The starting design is a 68-residue helical minibinder against NimA, a nitroimidazole reductase of the pyridoxamine 5'-phosphate oxidase superfamily from Chitinophaga.

Target sequence: MLGNLLPEQIEDILTRHVTGRIGCTDGQQPYIVPVSYAYNGTYLVAHSKPGLKIDIMRKNAAVCFEVDEIDDLVNWRSVLVRGRYQEVTDPREKYYLMKFLVGHLQQYHASELAVLNEMSKGLDIQGEAPPIIRPIVFKITVIEKTGRYEKGMTGHGMAES

Starting design: QRRREREREEREVEEWFRDPRLGEDAWILAFFFDDDETGIVLDDLGFDDEEKRLWRLAVKIARRKYFQ

Predicted starting complex, target first:
């Protein structure tokens, strides 16, 4: 069976995950990459190292965001968000949103060190001592949320959420 | 002597990371914010200029322990 997710199912999926995919473009060619995030019921908060996706979104704030749960070929659900990139530059707001984002990540990791390692992945921290891990923090303000699902049987007898 | 001074500095860092104005998340401020950003946040939290100076010293010590 194929169908549309109910609003509460969309909210639940957005809340339960820490990784999704951002789609962006500054022209004709689309760009899509994974991002670490948290959803507060109103907007998404994410962090990123500097790079191409940030450069693109600074030029064109129109973005989409996708998160899914795929059990197998006939059992999956997917959420699509249409929204806008809003970079957080005020240090007070950045601190508040970082606390929210880190709190969400800690639900999957028990220690401060594990979160530090996650947020520093891909950064070269050799050289100048001591370096600062300075992620870019941003919101995705939500214009529209939609969700799709497929529900079939694979002989596993998986429970429905 | 130098070992004893280092141990004292480490205890001071631990005390600052438990300041109730920062709560359990002091390490976020320590590792993800530069000195200018930190100053703005600490002002908002009610730290005075000497407390901010001591905080910046404590952060330098903490970063060296993590990023060896």

The binder's second helix lays Trp27, Ile28, Leu29, Phe31 and Phe32 across a largely hydrophobic target surface that includes Tyr95, Met98, Val102, Leu116 and Met119. Its third helix covers target Pro91 and Arg92, and its fourth reaches the target loop around Pro130. Nothing here was measured in the lab: all structures and effects on binding are computed predictions.

## Positions 28 and 40

What does Ile28Asp + Ile40Ala do to the starting design?

The variant is predicted to bind much more weakly, and it cannot be placed reliably on the target. Ile28, in helix 2, originally lies against target Tyr95, Met98, Lys99 and Val102, while Ile40, in helix 3, covers target Pro91 and Arg92. Putting a charge on a greasy patch and shortening another nonpolar side chain could each be costly. The starting design remains the current lead.

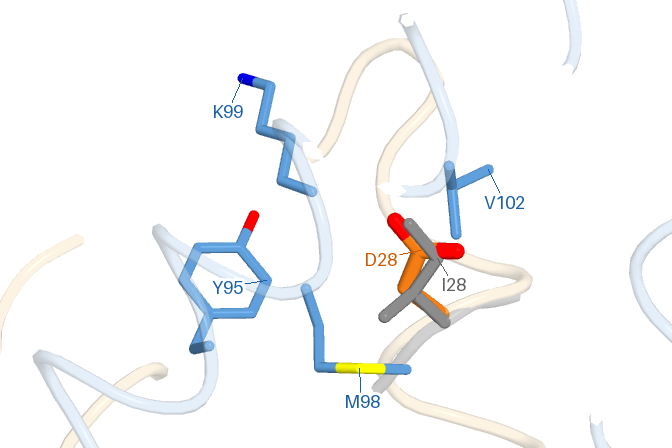
Ile28Asp beside target Tyr95, Met98, Lys99 and Val102, with the old side chain gray, the new one orange and target residues blue. Each close-up shows one of several predicted models, with close polar atoms joined by dashes; the text follows the consensus of the predictions, so the two can differ.

## Positions 26 and 29

How does Ala26Ile + Leu29Phe, both in helix 2, compare?

This pair is predicted to be beneficial and becomes the current lead. Position 26 makes no lasting target contact before or after. Phe29 meets target Tyr95 as leucine did, and an aromatic ring may suit that neighbor better. The binder also shifts, letting its Asp25 hydrogen-bond to target Tyr95 and form a salt bridge with target Lys99. Neither mutation can be credited alone.

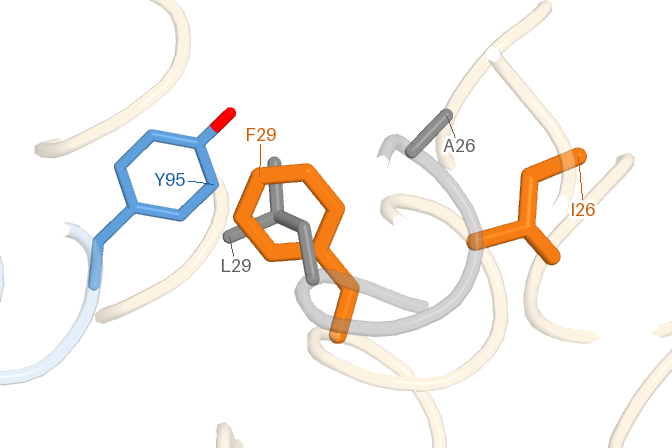
Leu29Phe and Ala26Ile, shown with target Tyr95.

## Positions 10 and 61

What follows from Glu10Ile + Ile61Leu, in helices 1 and 4?

The variant is predicted to bind more tightly, and both mutations are carried forward. Neither position has a steady contact with the target in either form, so any effect is presumably indirect. Elsewhere, binder Glu24 gains a salt bridge to target Lys99, Ile28 reaches target Met119, and Tyr66 reaches target Ile125.

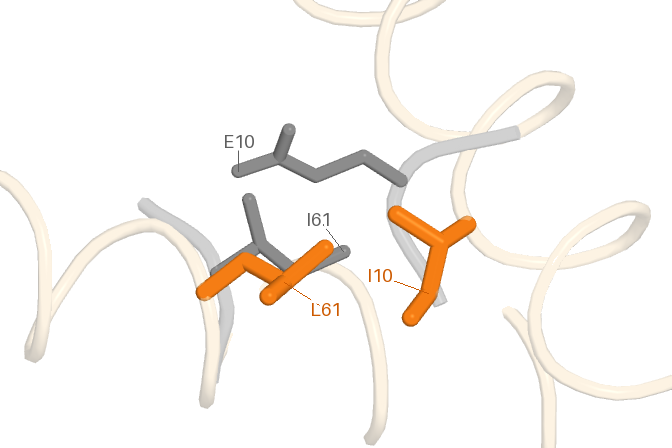
Glu10Ile and Ile61Leu, with no target residue near enough to be drawn.

## Positions 25 and 40

How does the current lead respond to Asp25Gly + Ile40Val?

It is predicted to bind more weakly, so neither is kept. Glycine in helix 2 only grazes target Tyr95, giving up the aspartate's hydrogen bond there and its salt bridge to target Lys99. Val40 still covers target Pro91 and Arg92. The lost polar bonds, along with glycine's poor helix propensity, are the likelier cause.

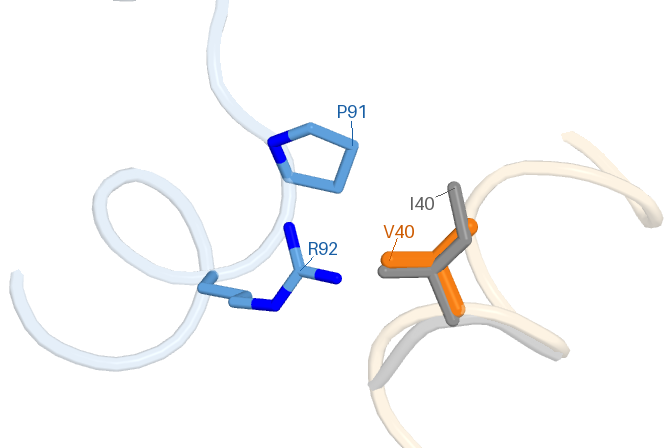
Ile40Val next to target Pro91 and Arg92.

## Positions 20 and 37

What is the effect of Pro20Asp + Glu37Ile?

The pair is predicted to be strongly deleterious and is dropped. Pro20, in helix 2, only brushes target Glu112, and aspartate makes no steady contact. In helix 3, Ile37 stays against target Pro91 but cannot reproduce the glutamate's salt bridge to target Lys94. Binder Phe32 also loses a backbone hydrogen bond to that lysine, suggesting that the grip around it loosens.

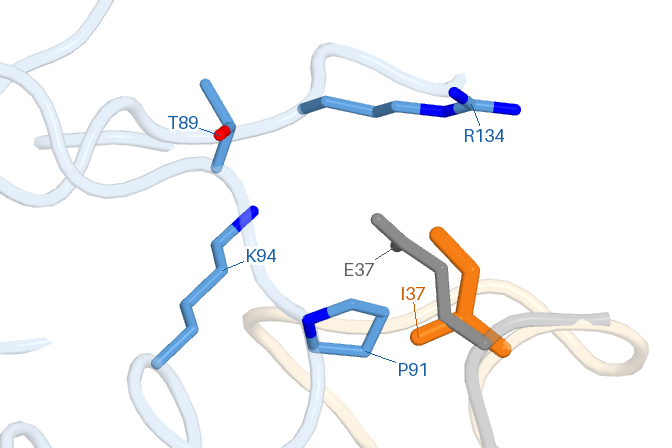
Glu37Ile among target Thr89, Pro91, Lys94 and Arg134.

## Positions 45 and 63

Where does Leu45Glu + Arg63Met leave the design?

Predicted binding is far weaker, and the current lead stands. Leu45, in helix 3, rests on target Tyr95, whereas glutamate leaves that ring and hydrogen-bonds to target Tyr96. In helix 4, position 63 trades target Pro130 for Glu128. The new hydrogen bond may be poor compensation for uncovering an aromatic surface.

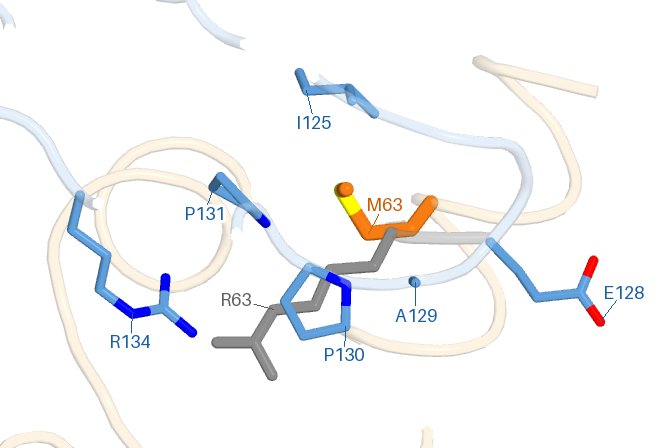
Arg63Met by the target loop holding Glu128, Pro130 and Arg134.

## Positions 24 and 28

What happens with Glu24Ser + Ile28Val, both in helix 2?

The change is predicted to be neutral and is not adopted. Serine gives up Glu24's salt bridge to target Lys99 and hydrogen bond to target Gln106. Valine keeps target Val102 but no longer reaches Met98, Lys99 or Met119. These contacts appear dispensable, although binder Phe67 newly meets target Leu123 and may offset them. Unlike the earlier aspartate, valine keeps position 28 nonpolar.

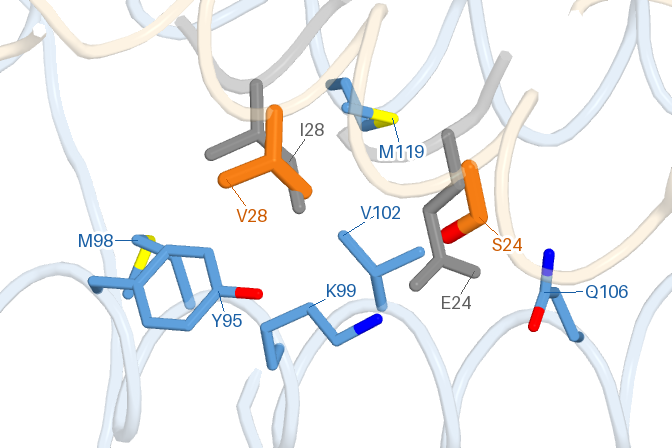
Ile28Val and Glu24Ser facing target Met98, Lys99, Val102, Gln106 and Met119.

## Positions 40 and 63

How does Ile40Glu + Arg63Gln fare?

This variant is predicted to bind more weakly and is set aside. Glu40 retains target Pro91 but loses target Arg92, forming no salt bridge despite the opposite charge. Isoleucine's contribution there is probably nonpolar contact with the arginine's carbon chain. Gln63 leaves target Pro130 and only skims target Arg134, which may add to the cost.

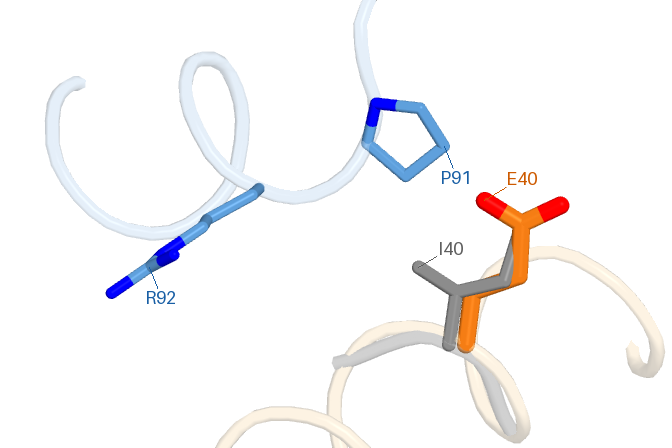
Ile40Glu alongside target Pro91 and Arg92.

## Positions 33 and 45

What comes of Phe33Glu + Leu45Lys?

A large loss of affinity is predicted, so the current lead is unchanged. Phe33, in the loop after helix 2, nestles against target Pro91, Lys94 and Tyr95, and glutamate abandons them for target Arg134. Lys45 keeps contact with target Tyr95 and adds a hydrogen bond. Vacating the phenylalanine's site seems the larger problem, though the charge at 45 may contribute.

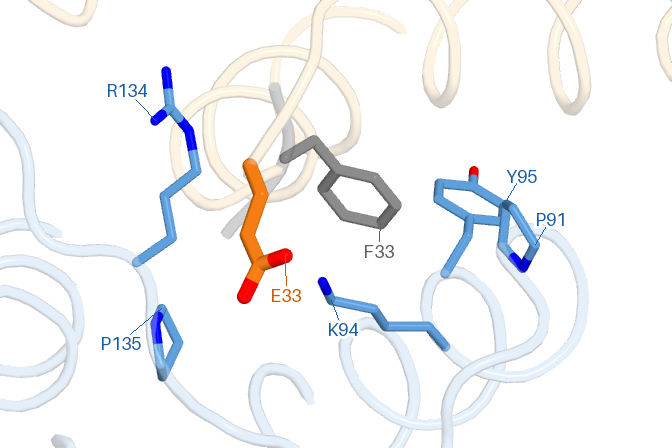
Phe33Glu with target Pro91, Lys94, Tyr95, Arg134 and Pro135.

## Positions 45 and 66

What does Leu45Phe + Tyr66Gln do?

The combination is predicted to be deleterious and is not kept. Phe45 meets target Tyr95 just as leucine does. Tyr66, in helix 4, lies against target Ser120 and Ile125 and hydrogen-bonds to the serine, while glutamine merely brushes target Asn117. A flexible amide probably cannot replace the ring's broad surface.

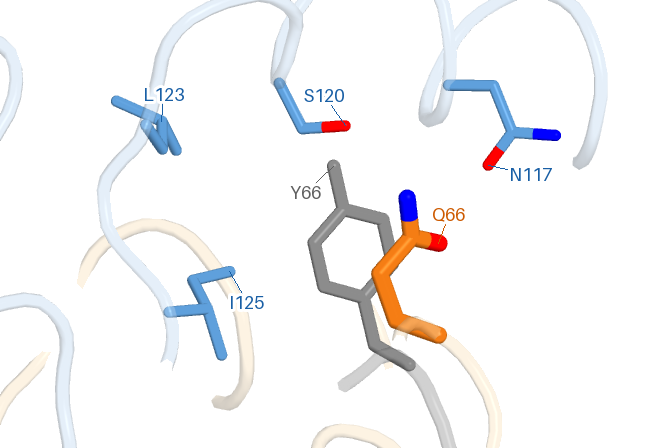
Tyr66Gln near target Asn117, Ser120, Leu123 and Ile125.

## Positions 31 and 34

How does Phe31Lys + Asp34Ser change matters?

The variant is predicted to bind more tightly and takes over as the current lead. Phe31, in helix 2, contacts target Met119, Ser120 and Leu123, whereas lysine lies against target Pro135. Loop position 34 only grazes target Arg134 in either form. Binder Phe17 and Ile26 now reach target Met119, and Trp27 regains target Val102. Removing the ring may let these neighbors settle closer, but the mutations are not tested separately.

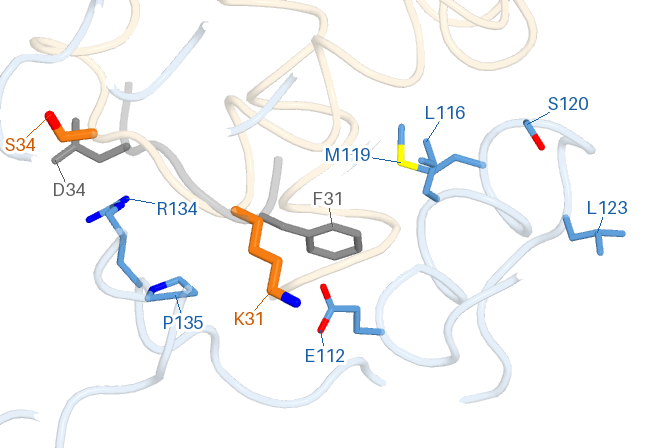
Phe31Lys and Asp34Ser, with target Met119, Ser120, Leu123, Arg134 and Pro135.

## Positions 27 and 45

What results from Trp27Tyr + Leu45Phe?

Predicted binding is about the same, and the current lead is retained. In helix 2, Tyr27 keeps the tryptophan's contacts with target Leu113, Val115 and Leu116, exchanging Val102 for Met119. Phe45 again rests on target Tyr95. Both swaps preserve a nonpolar surface, which may be all these sites need.

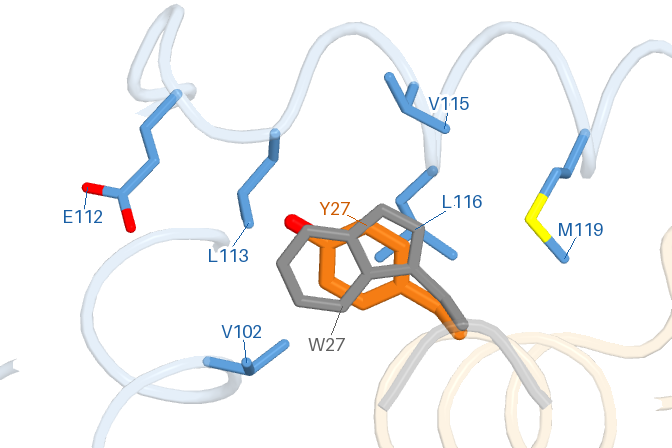
Trp27Tyr amid target Val102, Leu113, Val115, Leu116 and Met119.

## Positions 45 and 48

How about Leu45Phe + Asp48Thr?

This variant is predicted to bind far more weakly and is discarded. Phe45 still touches target Tyr95, and loop position 48 has no steady target contact before or after. Yet the binder shifts, pulling Ile26 off target Met119 and Trp27 off target Leu113 and Val115. Since Phe45 was tolerated alongside Tyr27, suspicion falls on Asp48Thr, perhaps through the loop's shape. Local contacts do not explain the result.

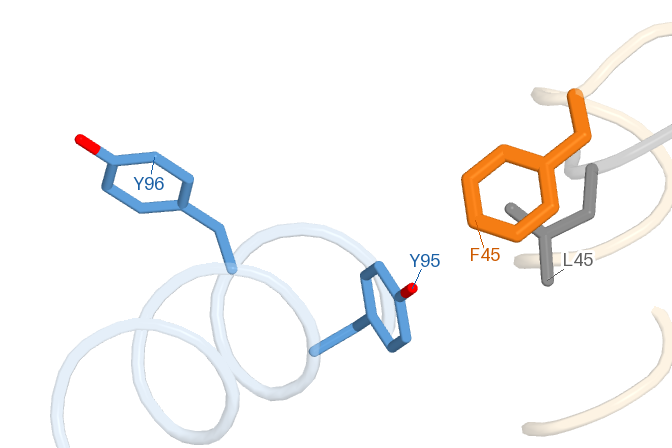
Leu45Phe beside target Tyr95 and Tyr96.

## Positions 17 and 37

What is the outcome of Phe17Leu + Glu37Ile?

The pair is predicted to be highly deleterious, with no dependable bound arrangement, and is rejected. In the current lead, Phe17 of helix 1 touches target Met119, and Glu37 forms its salt bridge with target Lys94. Both variants containing Glu37Ile fare badly, which points to that charge pair, though the smaller side chain at 17 could also matter.

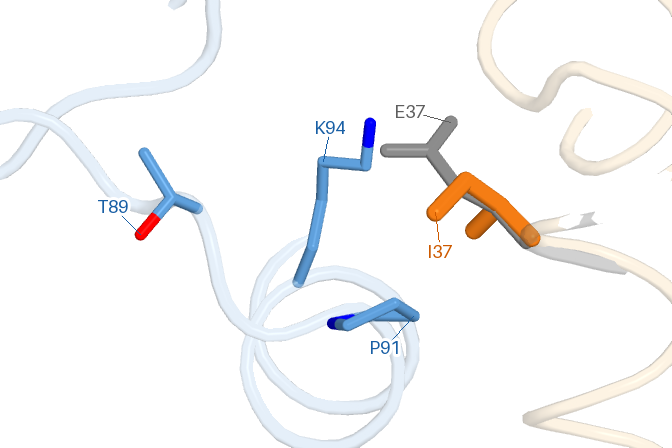
Glu37Ile near target Thr89, Pro91 and Lys94, with the variant laid onto the earlier design's pose.

## Positions 14 and 63

What does Glu14Arg + Arg63Tyr bring?

Much weaker binding is predicted, so the current lead stays. Position 14, in helix 1, goes from no steady contact to grazing target Ser120. Tyr63 removes a close approach between binder Arg63 and the like-charged target Arg134, and settles against target Pro130 and Ile132. That looks attractive locally, but the binder moves, and Ile26 and Trp27 lose hydrophobic contacts. Those losses may outweigh the gain.

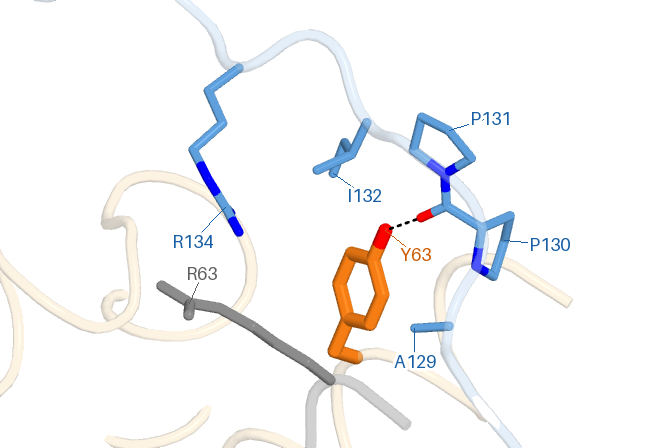
Arg63Tyr with target Pro130, Ile132 and Arg134.

## Positions 34 and 68

How does Ser34Phe + Gln68Arg compare?

It is predicted to bind much more weakly and is not carried forward. Phe34 loses serine's slight touch on target Arg134. At the C-terminus, Gln68 skims the target loop, whereas arginine hydrogen-bonds to the backbone of target Glu128. The binder shifts, with Trp27 leaving target Leu113 and Val115, and Ile40 leaving target Arg92. A peripheral hydrogen bond apparently cannot make up for that.

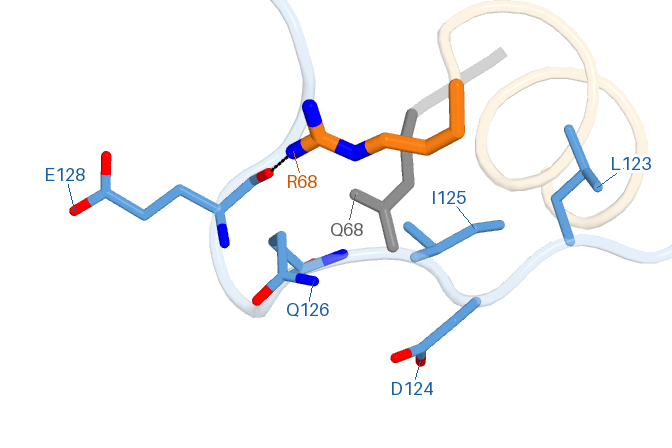
Gln68Arg near target Leu123, Ile125 and Glu128, with the old binder laid onto the new pose.

## What the target asks of a binder

The best design carries Glu10Ile + Ala26Ile + Leu29Phe + Phe31Lys + Asp34Ser + Ile61Leu. It is predicted to bind much more tightly than the starting design, with a confidently modelled interface.

Final design: QRRREREREIREVEEWFRDPRLGEDIWIFAKFFSDDETGIVLDDLGFDDEEKRLWRLAVKLARRKYFQ

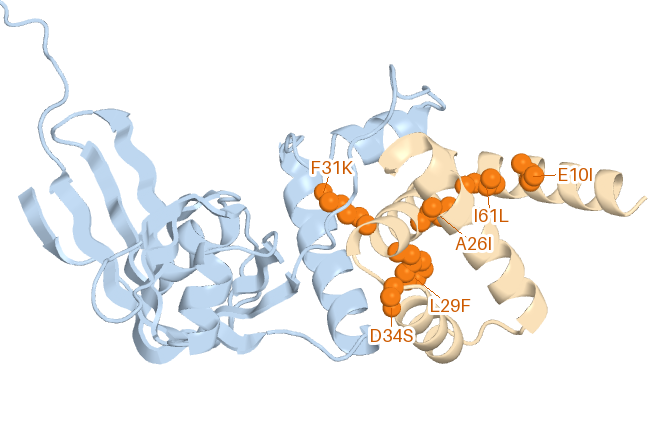
The whole final complex, with the target pale blue, the binder pale orange and side chains that differ from the start as orange spheres.

Every mutation was tested with a partner, so preferences at single positions are inferences. The predictions favor a broad nonpolar face: an aromatic at binder position 27 for target Leu113, Val115 and Leu116, isoleucine or valine at 28 for target Val102, and Phe32 for target Met98. Binder Phe29, Phe33, Val41 and Leu45 surround target Tyr95, while Ile40 covers target Pro91 and Arg92. Binder Phe17, Ile26 and Tyr66 gather on target Met119.

Around this face, the predictions favor acidic side chains at 25 and 37, paired with target Lys99 and Lys94, while the acid at 24 appears optional. They also favor lysine at 31 together with serine at 34, and keeping Asp48 and Arg63, although contacts do not clearly explain those last two.

They disfavor charges at 28, 33, 40 and 45, smaller side chains at 40, and glutamine in place of Tyr66. Above all, they argue against gaining a contact at the edge if the binder must shift and draw Trp27 off its hydrophobic patch.